A protein surface that mixes charged and oily side chains poses a double problem. A binder has to cover the nonpolar groups while giving each charge it takes away from water a suitable partner. The site considered here is such a surface, mostly helical, on a 4-carboxymuconolactone decarboxylase from Pseudomonadota, and the binder is a nanobody.

The target sequence: MNSEMFNKGLSKRRKVLGDEYVDKALATADEFGADLQKLITEYAWGEVWNKEALSDKERSMINLGMISALNRPHELELHIKGALNNGLTKEQIKDIFLQVTVYCGAPAGIDSMRIARKVFKELNI

The starting nanobody: EVQLVESGGGLVQAGGSLRLSCVASGITSRSIYMAWYRQPPGNERDWVATIFTSDKAYADSVKGRFTVSRDNAKNTLYLQMNSLEPEDTATYYCWDGTNKIWGQGTLVTVSS

Backbone model:
């Protein structure tokens, strides 16, 4: 990948997840983690998130479902915050996790609801 | 003690150019993540440009006009600003994300 893809990816990542989280993610990367952060920024954000068939909002909805089903609580917390930043409502987030409950199992849905409540409390919403 | 000192700011006419420098002193480890931010009068700090390892990224508002670079031998981060517009008026800050240190800032004023 090249600097053009990194730039495109970083701009999108900041737009969706917010500057604070992106700065923290990049700042915590050392030489061990730098290649992973570059890959995430270029591949996920520069390439996939910049395709036009789905909006940022729709992509956040998809990510919440997938991350919930894969049982990745740290990433789920981040992407709930990103989804809210992208304009998803608490009701939409609830409906996504209800769908996860039916298709992926109740434990996944229950854990995801708990994480969402934590995020809503932290944001006073 | 690690410190960042910005310089090169000043008054410039619209369409002009400036080169900002950010000199690091007391640095003991290689900085992986460095950035430029700016704070327009009465506003919050805005991201301008990033160097992460060897990769560069720019905010949409400056892409094509600004270039970030660094000289590791001099421990210096640069921001070349071309085709300056009055909207670029701000205090520009150097940020070392690896060491979590801000510079003091350098004022850039672009007159119409």
């Amino acid at each position: 990948m090249n600097s053009e893809m990194f730039n495109k990816g970083l701009s999108k990542r900041r737009k969706v997840l917010g500057d604070e989280y992106v700065d923290k993610a990049l700042a915590t990367a050392d030489e061990f983690g730098a290649d992973l952060q570059k890959l995430i920024t270029e591949y996920a954000w520069g390439e996939v998130w910049n395709k036009e068939a789905l909006s940022d909002k729709e992509r956040s909805m998809i990510n919440l479902g997938m991350i919930s089903a894969l049982n990745r609580p740290h990433e789920l917390e981040l992407h709930i915050k990103g989804a809210l930043n992208n304009g998803l409502t608490k009701e939409q987030i609830k409906d996504i996790f209800l769908q996860v409950t039916v298709y992926c199992g109740a434990p996944a849905g229950i854990d995801s609801m708990r994480i969402a409540r934590k995020v809503f409390k932290e944001l006073n919403i | 003690e690690v410190q960042l000192v910005e310089s090169g700011g000043g008054l410039v006419q619209a369409g002009g150019s400036l080169r900002l420098s950010c000199v690091a002193s007391g640095i003991t480890s290689r900085s992986i993540y460095m950035a430029w931010y700016r704070q327009p009068p009465g506003n919050e700090r805005d991201w301008v440009a990033t160097i992460f390892t060897s990769d560069k990224a720019y905010a949409d508002s400056v892409k094509g006009r600004f270039t970030v670079s660094r000289d590791n031998a001099k421990n210096t981060l640069y921001l070349q600003m071309n085709s300056l517009e009055p909207e670029d008026t701000a205090t520009y800050y150097c940020w070392d994300g690896t060491n979590k240190i801000w510079g003091q800032g350098t004022l850039v004023t672009v007159s119409s």

All structures here are computed, and every statement about binding comes from a prediction, not a measurement. Residues are numbered sequentially along each chain, with no antibody numbering scheme. Each mutant is made from, and compared with, the baseline, meaning the best design so far. The first baseline is the starting nanobody, which the calculation cannot place on the target with confidence.

## Positions 33 and 55

What happens with Tyr33→Trp in the binder's CDR1 loop and Asp55→Gln in CDR2? The mutant is predicted to bind worse. One mutation enlarges an aromatic ring and the other removes a negative charge, but neither design has a reliable pose, so contacts cannot explain the result.

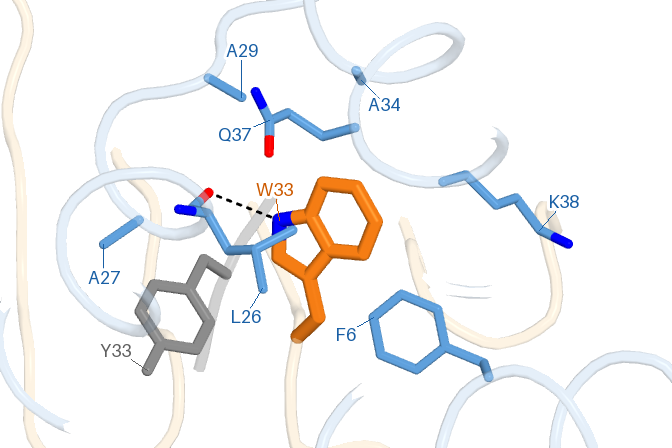
Tyr33→Trp, with the old side chain in gray, the new one in orange, and target residues including Phe6, Leu26 and Ala27 in blue. Only one of the repeated predictions is pictured each time, with dashes for its possible hydrogen bonds; a bond that most other predictions lack is treated as absent in the text.

## Positions 52 and 100

How does the nanobody fare with Phe52→Tyr in CDR2 and Lys100→Ile in CDR3? Predicted binding is weaker. The pair adds a hydroxyl to one ring and trades a positive charge for a branched hydrocarbon. Placement remains uncertain, and the two effects cannot be separated.

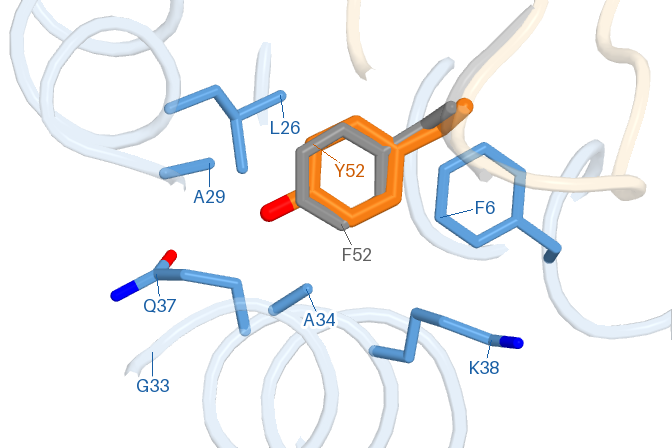
Phe52→Tyr, shown with target Phe6, Leu26, Ala29 and Gln37.

## Position 52 alone

What does Phe52→Tyr do by itself? It is disfavored by the calculation. The added hydroxyl is therefore enough to set the starting design back, although no dependable pose shows why.

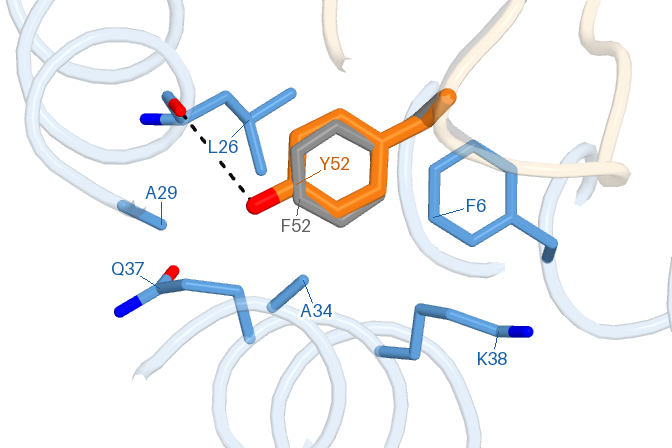
Phe52→Tyr as a single mutation, with target Phe6, Leu26, Ala34 and Gln37.

## Positions 55 and 97

What follows from Asp55→Tyr in CDR2 together with Gly97→Asp in CDR3? The modelled interaction gets weaker. One loop exchanges a carboxylate for a ring, while the other gains a carboxylate and loses glycine's backbone freedom. There are still no trustworthy contacts to interpret.

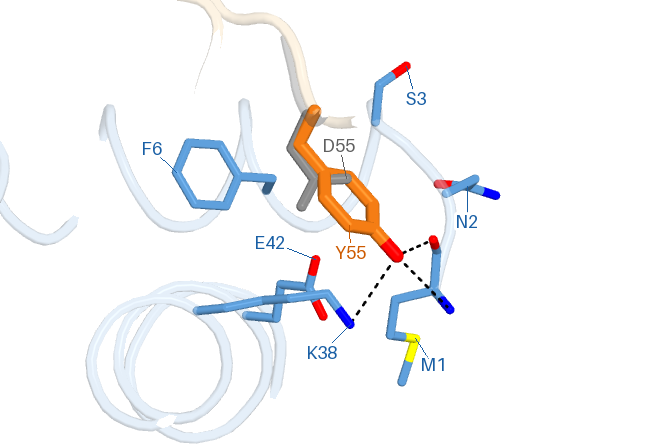
Asp55→Tyr, with target Ser3, Phe6, Lys38 and Glu42.

## Histidine and phenylalanine

How do Tyr33→His and Asp55→Phe work as a pair? They are predicted to impair binding. CDR1 receives a smaller, more polar ring and CDR2 a hydrophobic one, but the nanobody stays unsettled and neither mutation can be singled out.

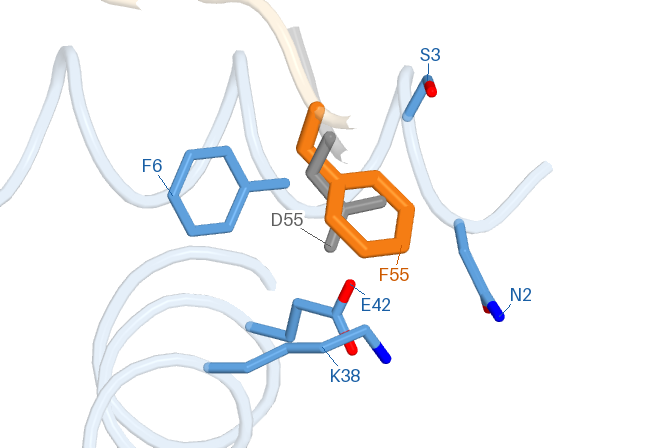
Asp55→Phe, with target Ser3, Phe6, Lys38 and Glu42.

## An acid in CDR3

What is the effect of Gly97→Glu alone? This mutant is predicted to bind worse. The charge, the bulk or the loss of flexibility could be responsible, and without a convincing pose the cause stays open. The starting nanobody remains the baseline.

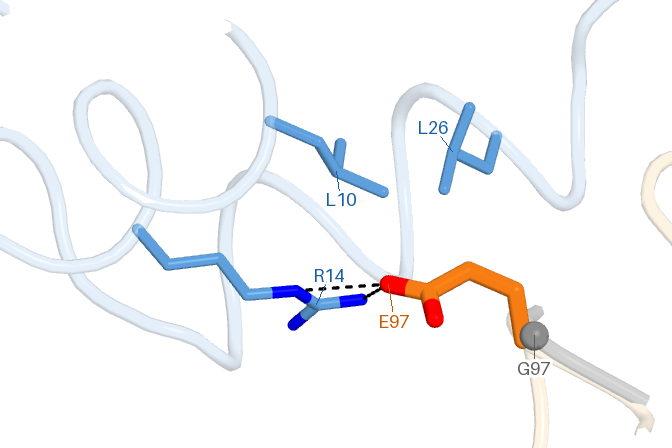
Gly97→Glu, with the old binder laid onto the new pose and target Leu10, Arg14 and Leu26 drawn.

## Positions 53 and 56

What happens when CDR2 takes Thr53→Arg and Lys56→Leu? Predicted binding is stronger, and the nanobody now has a pose that can be interpreted. Its Arg53 lies against target Ala34 and forms a salt bridge with target Asp35. Its Leu56 makes a backbone hydrogen bond to target Ser3.

Arginine suits this spot, since its long stem can cover a small nonpolar group while its tip reaches an acid. Leucine's role is less clear, because a backbone bond needs no particular side chain. Neither mutation is tested alone, and both pass into the new baseline.

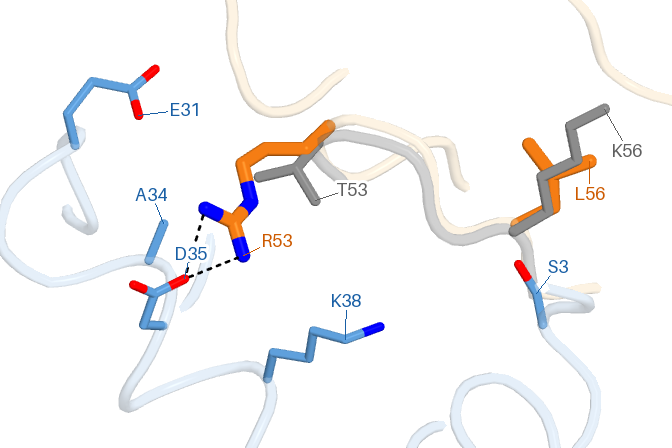
Thr53→Arg and Lys56→Leu, with target Ser3, Glu31, Ala34 and Asp35.

## Position 100

What does Lys100→Gln do in CDR3? It is predicted to improve binding. The lysine has no consistent contact with the target, and the neutral glutamine only grazes target Ala27. Elsewhere, binder Arg53 adds a salt bridge to target Glu31, and binder Ser54 comes to rest against target Met1. The benefit may thus be indirect, through a small shift in how the nanobody sits. Gln100 joins the baseline.

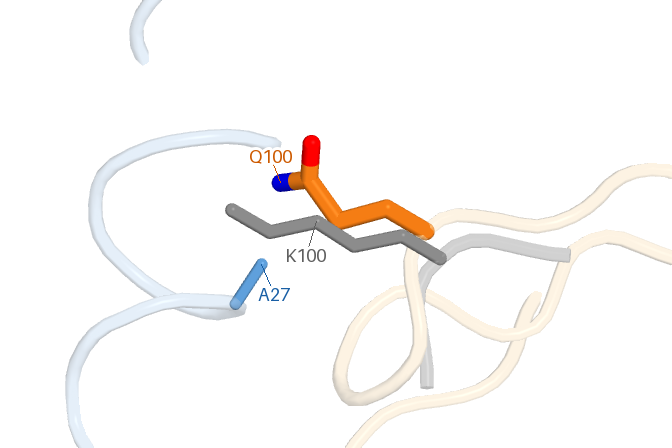
Lys100→Gln, with target Ala27.

## The length of an acid

How does Asp55→Glu, which lengthens a CDR2 side chain by one carbon, affect the design? The modelled interaction gets weaker. Binder Asp55 hydrogen bonds to target Ser3, leans on Phe6 and forms a salt bridge with Lys38, while lying near the like charge of Glu42. Glutamate keeps all of this and also packs against Lys38.

The contacts alone do not account for the loss. One possibility is that the shorter, less flexible aspartate holds its charge better between an attractive neighbor and a repulsive one.

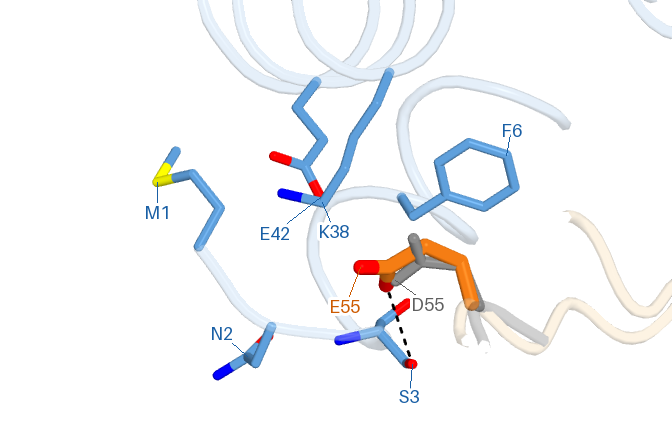
Asp55→Glu, with target Ser3, Phe6, Lys38 and Glu42.

## Positions 33 and 52

What comes of Tyr33→Leu with Phe52→Glu? The mutant is predicted to bind far worse, and its pose becomes unreliable. In the baseline, binder Tyr33 hydrogen bonds to target Arg14 and Asp23 and packs against Asp23, Leu26 and Ala27. Binder Phe52 nestles among target Phe6, Leu26, Ala29, Ala34 and Gln37.

Leucine cannot make tyrosine's side-chain hydrogen bonds, and glutamate brings a charge to a largely nonpolar patch. Either could plausibly unseat the nanobody.

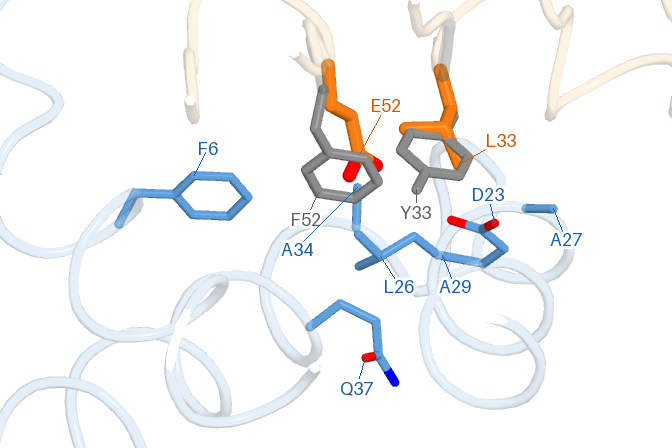
Tyr33→Leu and Phe52→Glu, with the mutant laid onto the baseline's pose and target Phe6, Asp23, Leu26 and Ala34 drawn.

## Positions 33 and 53

How does the calculation treat Tyr33→Asp with Arg53→Ile? It strongly disfavors them, and no longer places the binder with confidence. Aspartate lacks the ring that covers target Leu26 and Ala27, and could be repelled by target Asp23. Isoleucine might still cover target Ala34, but cannot replace the salt bridges to Glu31 and Asp35. How the loss divides between the two is unknown.

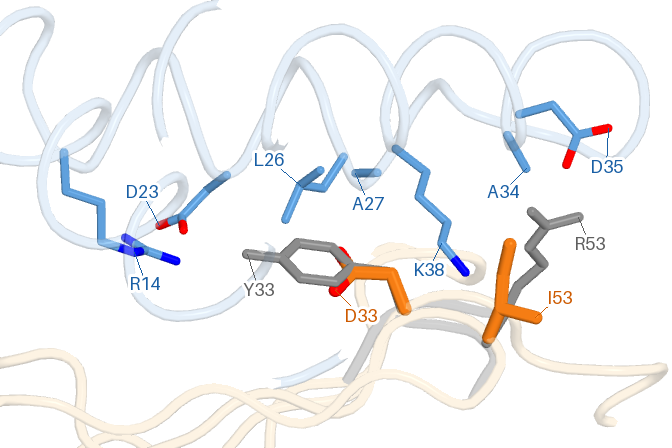
Tyr33→Asp and Arg53→Ile, with target Arg14, Asp23, Leu26 and Asp35.

## Histidine and tyrosine

What if the same positions take Tyr33→His and Arg53→Tyr? Predicted binding is much weaker, again without a settled pose. Histidine keeps a polar ring, but may be too short to reach target Arg14 and Asp23 as tyrosine does. Tyrosine at binder position 53 offers no positive charge to the target's acids. Both explanations are inferences from a paired change.

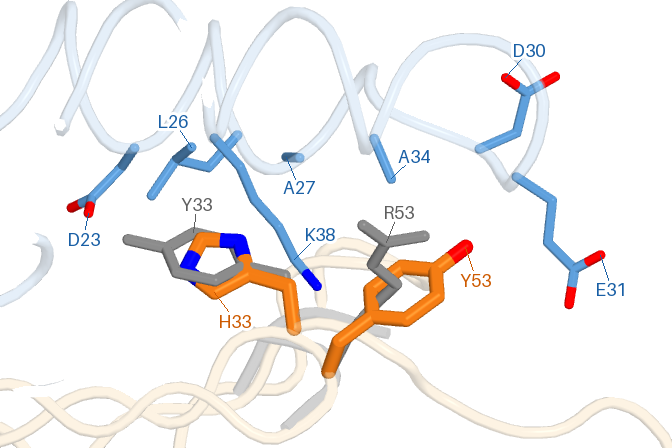
Tyr33→His and Arg53→Tyr, with target Asp23, Leu26, Glu31 and Ala34.

## A branched side chain in CDR3

What is the result of Gly97→Ile? It is predicted to impair binding. The glycine only brushes target Ala27, whereas isoleucine packs against it, and binder Asp55 gains packing on target Lys38. More contact evidently does not guarantee a better prediction. Since glutamate here, and aspartate as part of a pair, are also disfavored, the loop may need glycine's small size or flexibility.

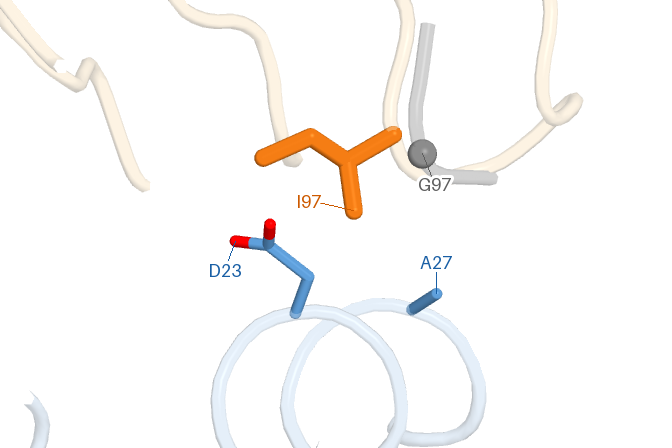
Gly97→Ile, with target Asp23 and Ala27.

## Smaller side chains in CDR2

What happens with Phe52→Ser and Leu56→Gly? The modelled interaction gets much weaker, and the pose is no longer dependable. Serine is too small and polar to replace the ring that lies between target Phe6, Leu26 and Ala34. Glycine could in principle keep the backbone bond to target Ser3, but may loosen the loop that presents it. The two effects are not separated.

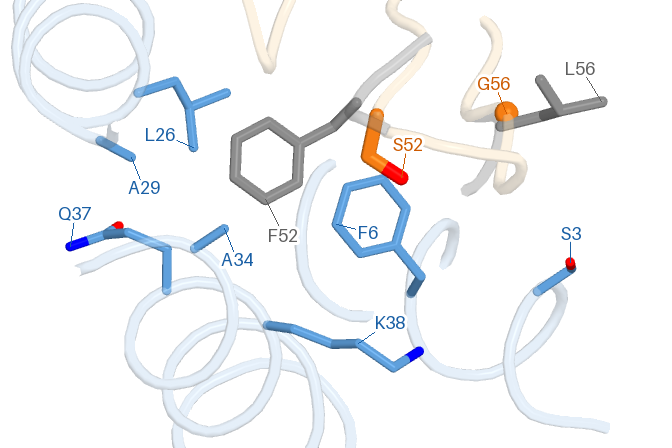
Phe52→Ser and Leu56→Gly, with target Ser3, Phe6, Leu26 and Ala34.

## Positions 54 and 98

How do Ser54→Thr in CDR2 and Thr98→Lys in CDR3 fare? Together they are predicted to bind better. Binder Ser54 rests on target Met1, while its replacement only skims Ser3. Binder Thr98 has a glancing contact with target Ala27, and the lysine has no persistent partner.

The new packing appears elsewhere, with framework Tyr37 against target Asp23 and CDR3 Trp95 against target Ala27. This suggests that changes at the rim let the central residues settle closer, though neither mutation can claim the credit alone. Both are kept in the baseline.

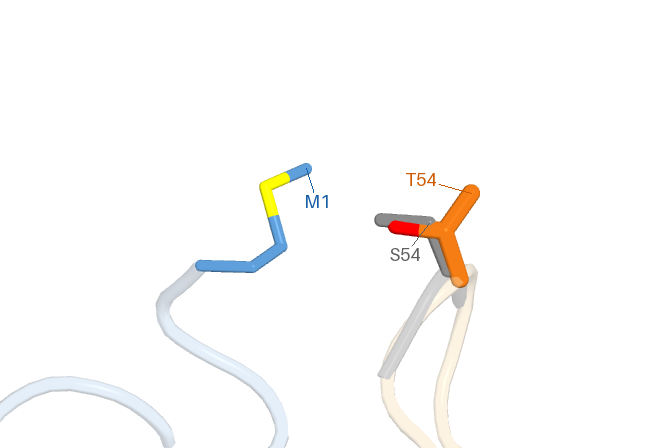
Ser54→Thr, with target Met1.

## Positions 50 and 52

What do Thr50→Leu and Phe52→Ile do in CDR2? The mutant is predicted to bind far worse. Leu50 keeps threonine's packing on target Leu10 but has no hydroxyl to bond with target Arg14. Ile52 still touches target Phe6 and Leu26, yet loses Ala29, Ala34 and Gln37.

Binder Tyr37 also loses its hydrogen bond to Arg14 and its packing on Asp23. New packing by binder Ile32 on target Ala29, and by binder Asp55 on target Lys38, apparently does not compensate.

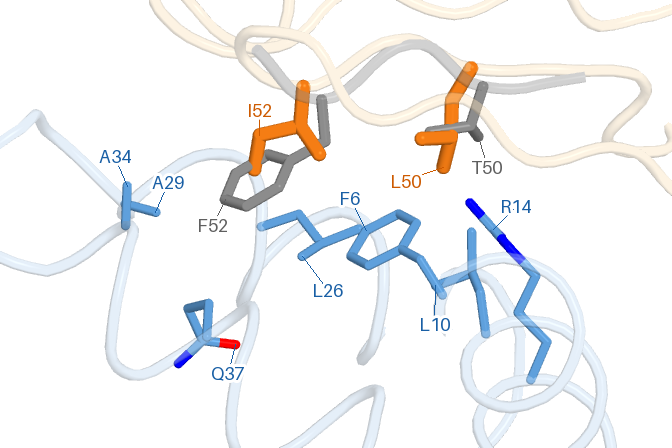
Thr50→Leu and Phe52→Ile, with target Phe6, Leu10, Arg14 and Leu26.

## Isoleucine at 52

What does Phe52→Ile do with Thr50 left in place? Predicted binding is again far weaker, so this mutation suffices for a large loss. Isoleucine reaches target Phe6, Leu26 and Ala29, but not Ala34 or Gln37. Although binder Asp55 gains packing on target Lys38, binder Tyr33 loses its hydrogen bond to target Arg14, and both Tyr33 and Tyr37 stop packing on target Asp23.

Hydrophobicity alone seems insufficient. The broad, flat phenyl ring probably both spans this patch and helps hold other binder residues in position.

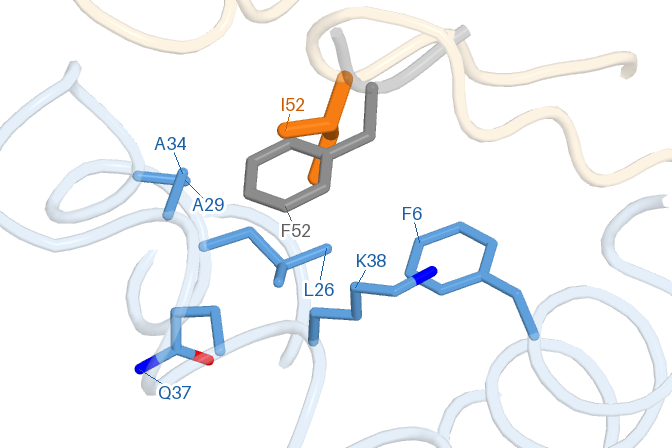
Phe52→Ile, with target Phe6, Leu26, Ala29, Ala34 and Gln37.

## Arginine at 33

What is the effect of Tyr33→Arg in CDR1? It is strongly disfavored by the calculation, and the binder loses its defined pose. Arginine could pair with target Asp23, but would also bring a positive charge near target Arg14 and give up the ring against Leu26 and Ala27. Tyrosine's neutral hydroxyl can both donate and accept a hydrogen bond, which likely suits these opposite charges. The baseline stays as it is.

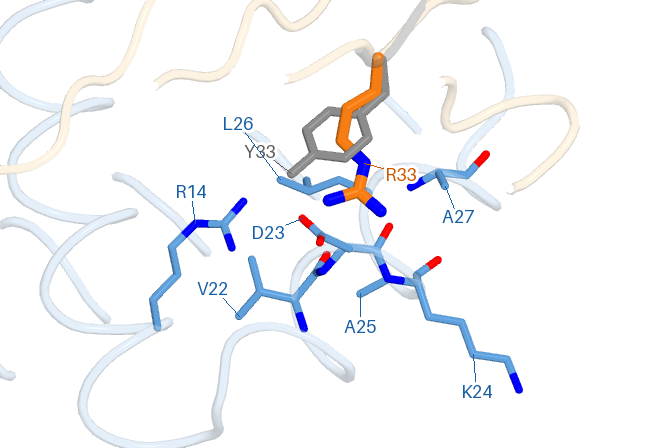
Tyr33→Arg, with the mutant laid onto the baseline's pose and target Arg14, Asp23, Leu26 and Ala27 drawn.

## What this target asks of a binder

The best design carries Thr53→Arg, Ser54→Thr, Lys56→Leu, Thr98→Lys and Lys100→Gln. It is predicted to bind far better than the starting nanobody, with moderate confidence in the modelled interface.

Its sequence: EVQLVESGGGLVQAGGSLRLSCVASGITSRSIYMAWYRQPPGNERDWVATIFRTDLAYADSVKGRFTVSRDNAKNTLYLQMNSLEPEDTATYYCWDGKNQIWGQGTLVTVSS

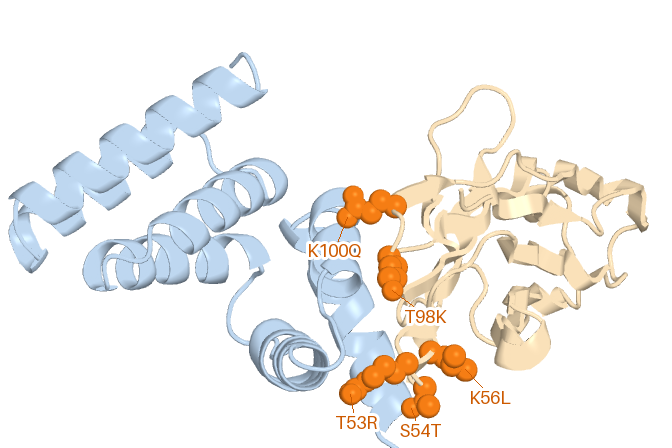
The whole final complex, with the target in pale blue, the binder in pale orange and the side chains that differ from the start as orange spheres.

The predictions most clearly favor two aromatic residues on the binder. Phenylalanine at 52 covers the patch formed by target Phe6, Leu26, Ala29, Ala34 and Gln37. Tyrosine at 33 lays its ring on target Leu26 and Ala27 and hydrogen bonds to Arg14 and Asp23. Binder Thr50 and Tyr37 give Arg14 further neutral partners, and Tyr37 also bonds to Asp23.

Around this center, the favored design has complementary charges, with binder Arg53 facing target Asp35 and the short acid Asp55 facing target Lys38. The salt bridge to target Glu31 is absent from the final model. Binder Trp47, Thr50 and Ala57 cover target Leu10, Trp95 lies on target Asp23 and Ala27, Ile32 rests on target Asp30, and the backbone of Tyr58 bonds to target Asn7. Most of these supporting residues are never varied, so their importance is inferred from the model.

The predictions argue against replacing either central ring, lengthening the acid at 55, or putting a bulky or acidic side chain in place of Gly97. They leave more room at the rim, at binder positions 54, 56, 98 and 100, where the favored side chains make little direct contact with the target.